Side-chain swaps in a minibinder against PTS glucose transporter subunit IIA

The target is subunit IIA of the phosphotransferase system (PTS) glucose transporter from Holdemanella, and the sequence used may be a single domain of it.

Target sequence: MFKFLKNKENNHEVVAIVSGKMCNISQVEDPMFSSKMMGDGLAIISDKDEVVVCSPCSGDLKVLFPTGHAFGVKMKNGVEILVHIGVDTVESNGDGFQVLNVKQGDYIRAGQPVIKVNLKQLREKYDMPIMMIFTNTNGFDISLPQDRVVEKNEVLIDLNA

The starting design is a minibinder of 63 residues: SLNGFQLFIVKELMVFYNKNKEKVRKLLKEGKAEEVLKLAKMPKENIEENVEILKEVVEEMEQ

Folding the sequences together gives this model.
């Protein structure tokens, strides 16, 4: 029980939301993302048939699309991270996505499961980079890590460092 | 002023409007802005805010 309460106080770490090959958002083949007009960010490519996308940080779940293709979390320090799963995937109308046991307005924790994704199905129609976009850096100098293989829940960025 | 999540909503509604101009115009004339948001798959919890964003998007794009 107290470990759970301690995780509420993690307001400075950003974690990988899935396992896979990570690269800068600039490599995504869609100008809405690659131009960084919504912010700098990362894309993770998974080779799995099904994944669970987790929260990148602890904070308030400020936006949750009913289709399950995107959600946004605001950290206590004011940093805002948008998770966007695939390109044009709002068009699936929720097919291939399952919102797990979370609701818009909830406080959620870094690494908490949010969306189950049928990547095998979705890849047949969509490009499926799983993206983390810093839509508000709130004055933090955020250095994105170099391209590499990452594991889900691995700390990618420590905003207190 | 718009936060980063609201900016994403603006961009998504611009794309939706471009693909659905006549349907959006009809629904807005009928006072059914919330139906437009439902068709665009927008979050229900932000309806008043997103209705205002939708009206601004349509006004801007029809100039």
């Amino acid at each position: 029980m107290f470990k759970f309460l301690k995780n509420k106080e993690n307001n400075h770490e950003v974690v990988a939301i899935v396992s896979g090959k990570m690269c800068n958002i600039s490599q995504v083949e869609d100008p809405m993302f690659s131009s960084k007009m919504m912010g700098d960010g990362l894309a993770i490519i998974s080779d799995k048939d099904e994944v669970v996308v987790c929260s990148p940080c602890s904070g308030d779940l400020k936006v949750l699309f009913p289709t399950g293709h995107a959600f946004g979390v605001k950290m206590k320090n004011g940093v805002e991270i948008l998770v966007h799963i695939g390109v044009d995937t709002v068009e699936s109308n929720g097919d291939g996505f399952q919102v797990l046991n979370v609701k818009q307005g909830d406080y959620i924790r870094a690494g908490q499961p949010v969306i189950k994704v049928n990547l095998k199905q979705l890849r047949e129609k969509y490009d499926m980079p799983i993206m983390m976009i810093f839509t508000n850096t709130n004055g933090f100098d955020i250095s994105l890590p170099q391209d590499r293989v990452v594991e889900k829940n691995e700390v990618l960025i420590d905003l207190n460092a | 002023s718009l936060n980063g999540f609201q900016l994403f909503i603006v961009k998504e509604l611009m794309v939706f409007y471009n693909k659905n101009k006549e349907k959006v115009r009809k629904l807005l004339k009928e006072g059914k802005a919330e139906e437009v948001l439902k068709l665009a798959k927008m979050p229900k919890e932000n309806i008043e805010e997103n209705v205002e964003i939708l009206k601004e998007v349509v006004e801007e794009m029809e100039q």

The site on the target includes strand residues K62, V63, G72, V73, E80, I81, L82 and H84, along with loop residues M37, M38 and F65. It extends to T67, V90, E91, N93 and Q104, which are mostly polar. The binder meets this surface with its first helix and a loop. No laboratory measurements are involved: the structures are computed, and every change in binding is estimated from them. In each step, the swapped residues belong to the binder and the residues they touch belong to the target.

Step 1. The starting design receives V15→S in helix 1 and K41→N in the loop. V15 has no lasting target contact, while K41 rests against T67, V90 and N93 and hydrogen-bonds to N93. The variant is a better predicted binder and becomes the running best, with both swaps carried forward. S15 still makes no steady contact. N41 keeps the packing against T67 and V90 and the bond to N93, and adds a hydrogen bond to the V90 backbone. The short amide may suit this polar patch better than a flexible lysine, though its effect is not separated from that of S15.

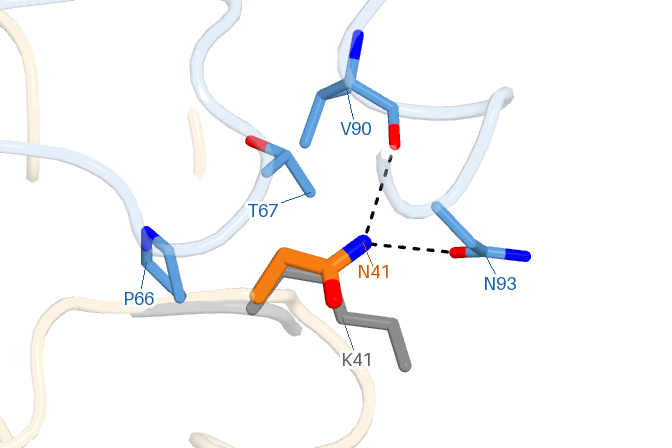
K41→N near target P66, T67, V90 and N93, with the old side chain in gray, the new one in orange and target residues in blue. Throughout, dashed lines are the polar contacts of just the one model drawn; the text goes by what most predictions agree on, which may be fewer bonds.

Step 2. G4→H and E12→W both fall in helix 1, where the backbone of G4 hydrogen-bonds to E80 and E12 grazes M32 and V90. Predicted binding is greatly reduced. The variant cannot be placed reliably on the target, so its contacts are unknown. Either larger side chain could crowd the helix away from the surface.

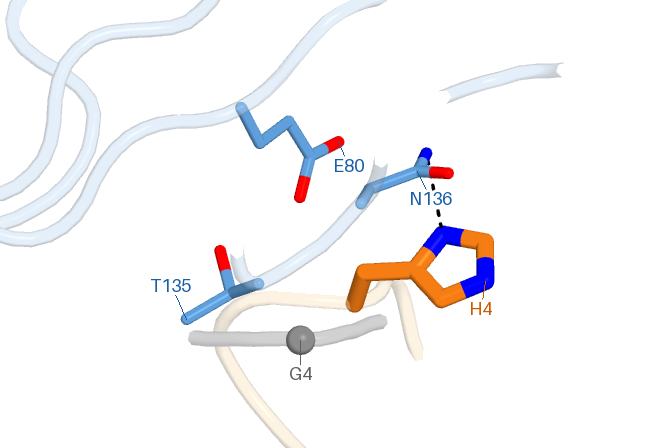
G4→H with target E80, T135 and N136.

Step 3. E12→D alone shortens the acidic side chain that lightly touches M32 and V90. The swap is computed to be strongly unfavorable. D12 hydrogen-bonds to H69 and packs against V90, binder F8 and K11 reach target F33, and K11 forms a salt bridge with target D30. However, binder G4, F5 and K11 lose their respective contacts with target E80, I81 and M37. The shorter acid may shift the helix toward new partners at the expense of more useful ones.

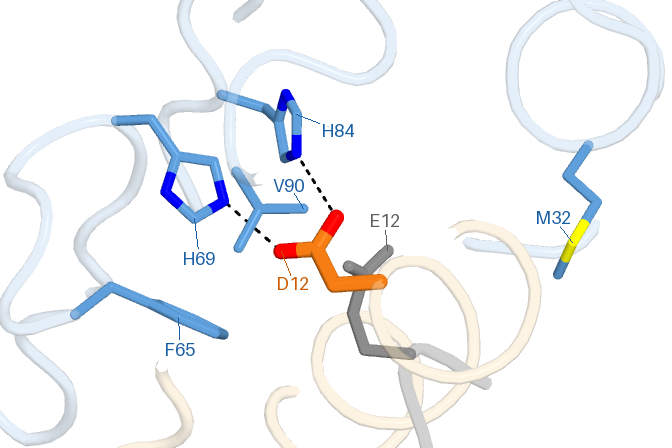
E12→D with target M32, F65, H69, H84 and V90.

Step 4. F8→D replaces a helix 1 ring that lies against M32, M38, F65, L82 and H84, and N46→D replaces a loop amide hydrogen-bonded to Q104. Predicted binding is essentially unchanged, and the running best stands. The binder adopts a different pose, in which D8 only brushes V63 and D46 has no stable partner. The result therefore does not show that aspartate can fill the largely nonpolar site of F8.

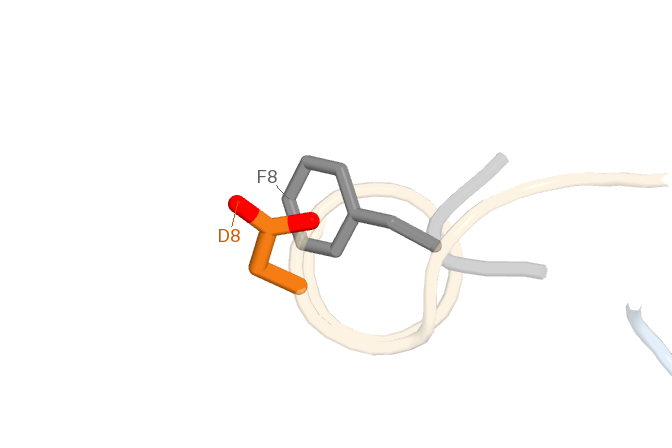
F8→D, with the old binder laid onto the new pose and no target residue near enough to draw.

Step 5. F8→W enlarges the same ring, and P43→Y replaces a loop proline that sits against F65. The pair is predicted to weaken binding sharply, and no dependable pose emerges. Both original residues touch target F65, so added bulk could cause crowding there. Losing proline could also loosen the loop.

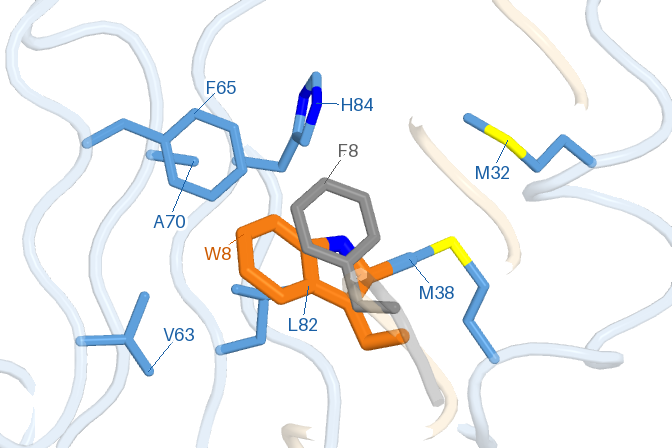
F8→W with target M32, M38, V63, F65, A70, L82 and H84.

Step 6. E34→K reverses a charge in helix 2, at a position with no sustained target contact. Predicted binding stays about the same, and the swap is not kept. K34 also remains clear of the target, which probably explains why its charge matters little.

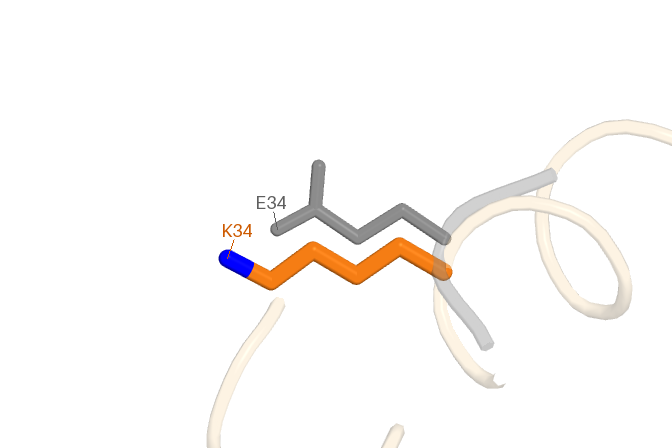
E34→K, with no target residue near enough to draw.

Step 7. F5→Y adds a hydroxyl to a helix 1 ring nestled among K62, V63, G72, V73, E80, I81 and L82, while E45→R changes a loop residue resting on Q104. This variant is a far poorer predicted binder. Y5 retains only V63. R45 packs against K62 and hydrogen-bonds to its backbone, bringing positive charges close together. Binder K11 leaves target M37 for F33 and salt bridges with D30 and D88, and binder G4 and N46 lose their hydrogen bonds to the target. A poorly accommodated hydroxyl, charge repulsion or both may be responsible.

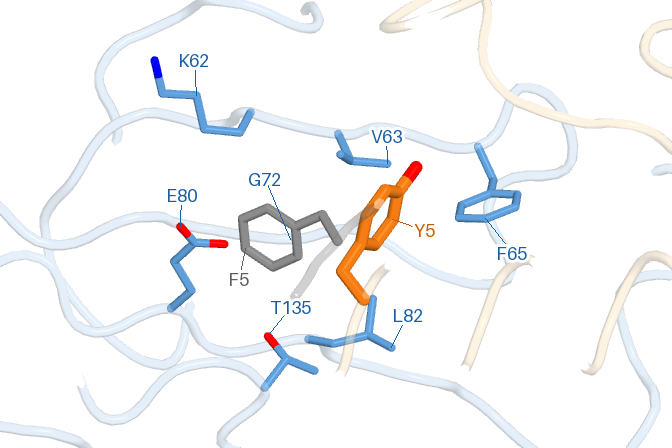
F5→Y with target K62, V63, F65, G72, E80, L82 and T135.

Step 8. F8→M and P43→I exchange residues that both touch F65 for other nonpolar ones. The design is predicted to bind much worse, and its placement is uncertain. Hydrophobicity alone appears insufficient here: the flat ring, the rigid proline or both may be needed for this fit.

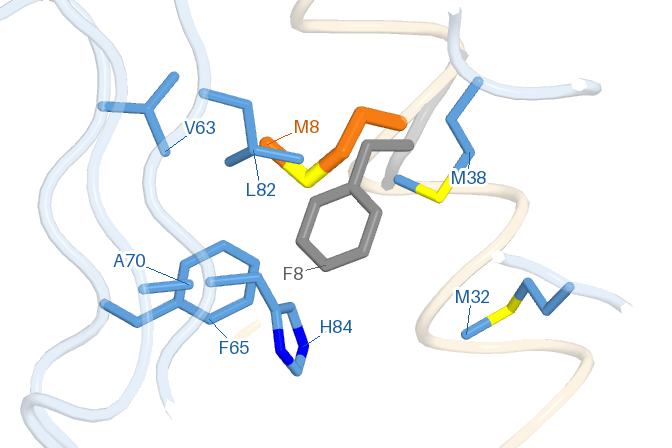
F8→M with target M32, M38, V63, F65, A70, L82 and H84.

Step 9. K11→F and K19→H remove lysines from helix 1. K11 lies along M37 and M38, and K19 forms a salt bridge with E91. Predicted binding is reduced. F11 keeps both methionine contacts, whereas H19 has no consistent partner. The lost salt bridge is the likelier cause, although neither swap is tested alone.

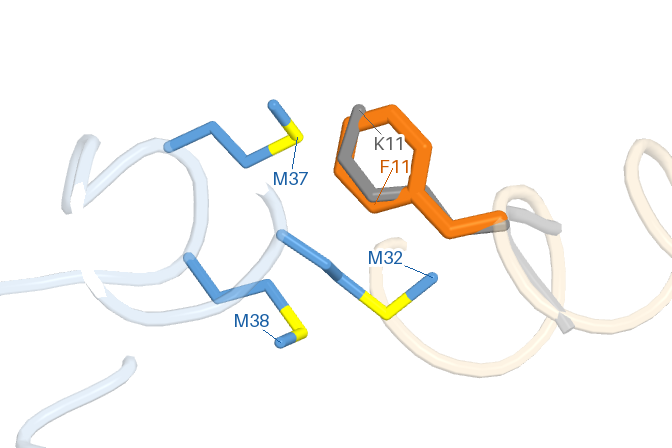
K11→F with target M32, M37 and M38.

Step 10. G4→W puts a large ring at the glycine bonded to E80, and K19→E reverses the charge paired with E91. Together they are computed to be highly unfavorable, leaving no trustworthy pose. Tryptophan may lack room, and binder E19 would be expected to repel target E91.

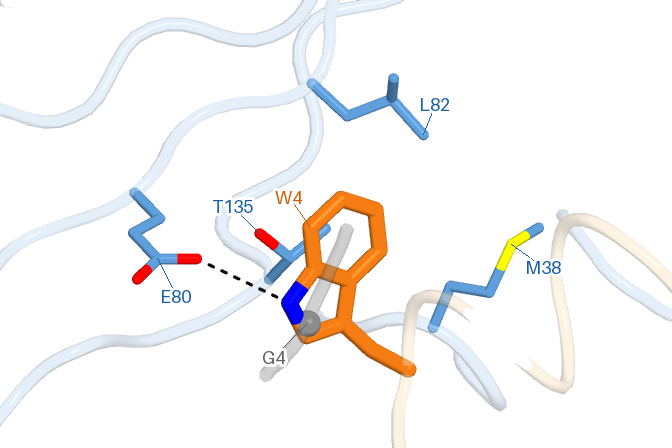
G4→W with target M38, E80, L82 and T135.

Step 11. F5→V alone shrinks the side chain that spans the target strands around V63, G72 and L82. Predicted binding is reduced by a wide margin. V5 reaches only V63, which suggests that a small branched side chain cannot cover the surface that the phenyl ring does.

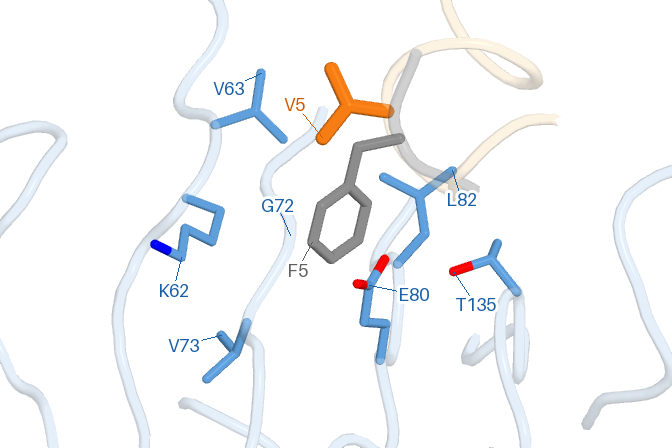
F5→V with target K62, V63, G72, V73, E80, L82 and T135.

Step 12. N41→R and P43→L alter the loop, where N41 bonds to V90 and N93 and P43 touches F65. The result is a much poorer predicted binder with no well-defined pose. Arginine may be too long to reproduce the asparagine's bonds, and leucine lacks proline's backbone constraint, but there are no contacts to confirm either idea.

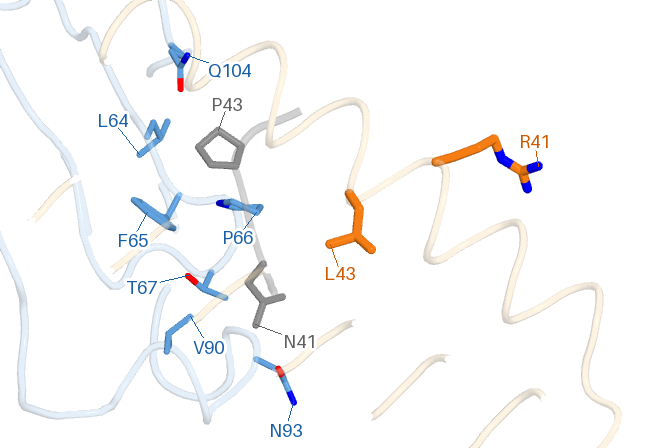
N41→R and P43→L laid onto the earlier design's pose, with target L64, F65, P66, T67, V90, N93 and Q104.

Step 13. N41→G removes the side chain that engages T67, V90 and N93. This single swap is predicted to weaken binding greatly. G41 merely skims F65, P66 and T67, and the hydrogen bonds are gone. Binder P43 gains target P66, while binder I9 loses target F65. The asparagine probably anchors the loop, and glycine may also make it more mobile.

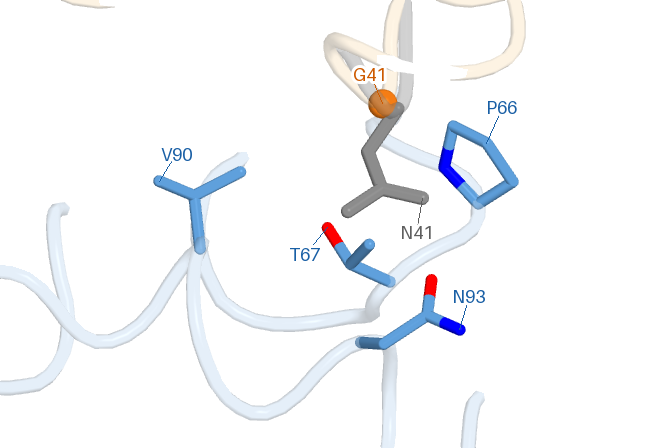
N41→G with target P66, T67, V90 and N93.

Step 14. P43→F and N46→E replace the proline against F65 and the amide bonded to Q104. The variant is predicted to bind far worse, and its position on the target is unresolved. A distorted loop is plausible, as with the earlier proline swaps, but the new charge may contribute.

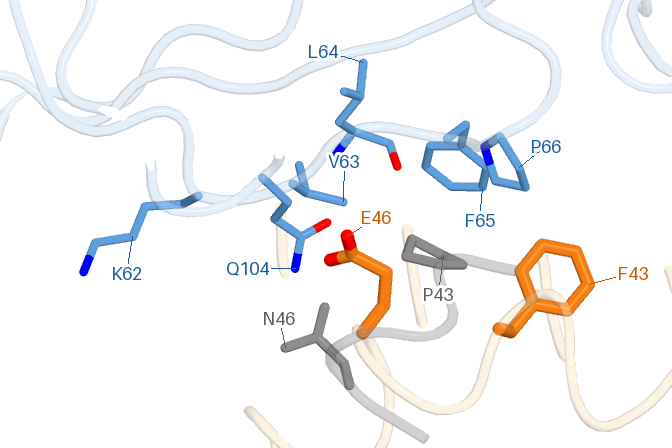
P43→F and N46→E laid onto the earlier design's pose, with target K62, V63, L64, F65, P66 and Q104.

Step 15. L7→R changes a helix 1 leucine that makes only glancing contact with M37. Predicted binding is improved, and R7 joins S15 and N41 in the running best. R7 hydrogen-bonds to the backbone of T135, although binder I9 no longer packs against target F65. Arginine's length and hydrogen-bond donors likely let it use a polar group that leucine cannot.

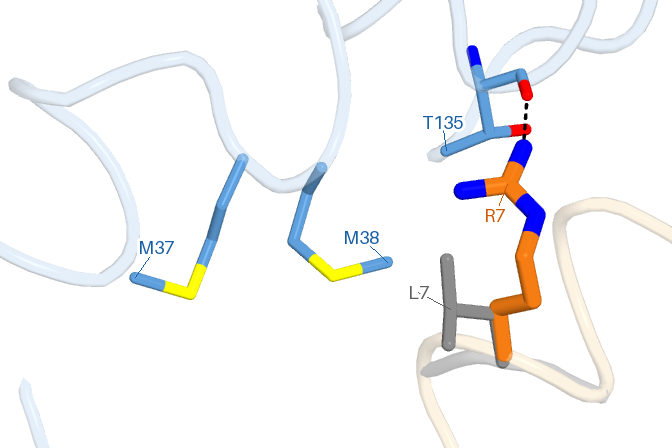
L7→R with target M37, M38 and T135.

Step 16. G4→Y and E45→L replace the glycine bonded to E80 and the glutamate lying against Q104. The combination is computed to be very unfavorable. Y4 packs against E80 and N136 without the backbone hydrogen bond, and L45 stays on Q104. Binder F5 loses target V73, binder N41 stops packing against V90, and binder N46 loses its bond to Q104. Bulk at position 4 may lift the helix and disturb distant contacts, though L45 cannot be excluded as a cause.

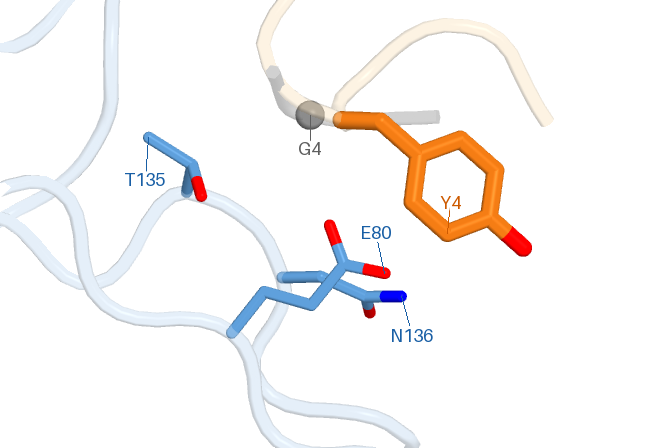
G4→Y with target E80, T135 and N136.

Step 17. E12→D is tried again, now alongside R7, with the original glutamate still just touching M32 and V90. Predicted binding is again greatly reduced. D12 packs against V90, binder F5 gains target T135, and binder R7 packs against target M38 and bonds to its backbone. Binder G4, F5 and F8 lose their respective contacts with target E80, I81 and F65. The E80 and I81 losses repeat those of step 3, supporting the inference that aspartate unseats the helix.

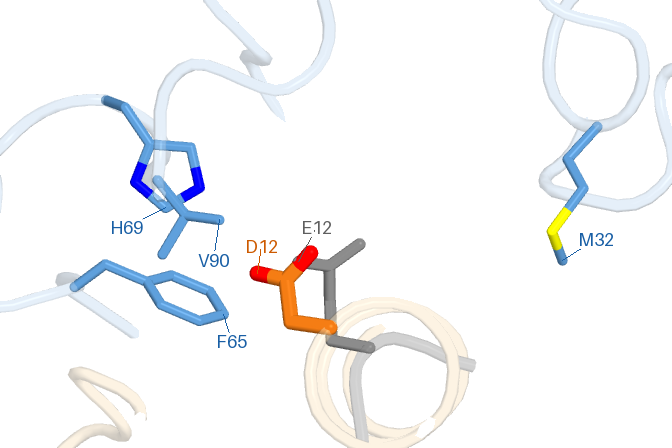
E12→D with target M32, F65, H69 and V90.

Step 18. N41→Q lengthens the amide bonded to V90 and N93, and P43→D puts an acid in place of the proline on F65. This design is a far poorer predicted binder, with no reliable pose. Glutamine may overreach the asparagine's partners, and a carboxylate is probably a poor match for the nonpolar face of target F65.

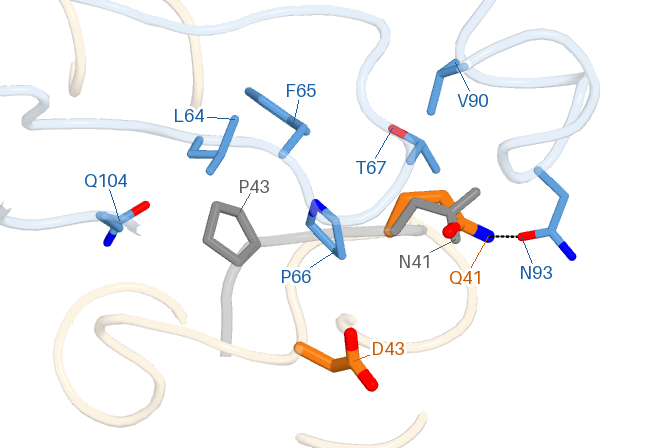
N41→Q and P43→D with target L64, F65, P66, T67, V90, N93 and Q104.

The best design overall comes from step 15 and carries V15→S, K41→N and L7→R. It is predicted to bind far better than the starting design, and its interface is modelled with confidence.

Final sequence: SLNGFQRFIVKELMSFYNKNKEKVRKLLKEGKAEEVLKLANMPKENIEENVEILKEVVEEMEQ

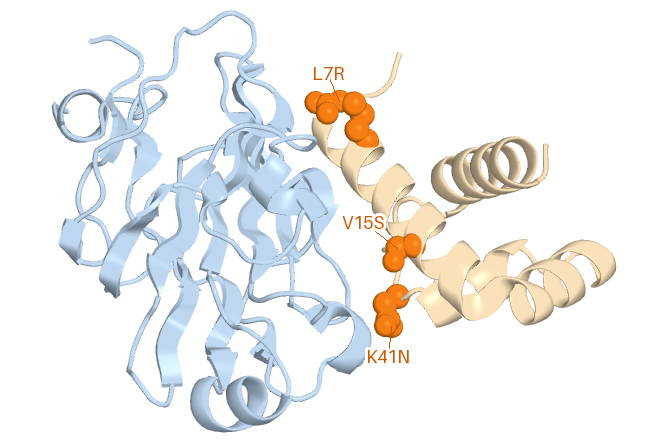
The final complex, with the target in pale blue, the binder in pale orange and side chains that differ from the start as orange spheres.

For this target, the predictions favor a closely seated helix with glycine at binder position 4, bonded through its backbone to target E80, and phenylalanine at position 5 covering the strands. In this pose, binder F8 fills the patch around target M38, F65 and L82, although a variant without it fares about as well in another pose. Around these residues, the favored helix has arginine at 7 reaching the target T135 backbone, lysine at 11 along the target methionines, glutamate at 12, and lysine at 19 opposite target E91. The favored loop has asparagine at 41 for target V90 and N93, methionine at 42 and proline at 43 against target F65, and E45 and N46 beside target Q104.

Single swaps argue most directly against valine at binder position 5, aspartate at 12 and glycine at 41. The predictions also disfavor bulky rings at 4, tyrosine at 5, loss of the lysine at 19 and replacement of the proline at 43, though that evidence comes only from paired swaps. New polar contacts appear to help predicted binding when they leave the contacts of binder G4 and F5 intact.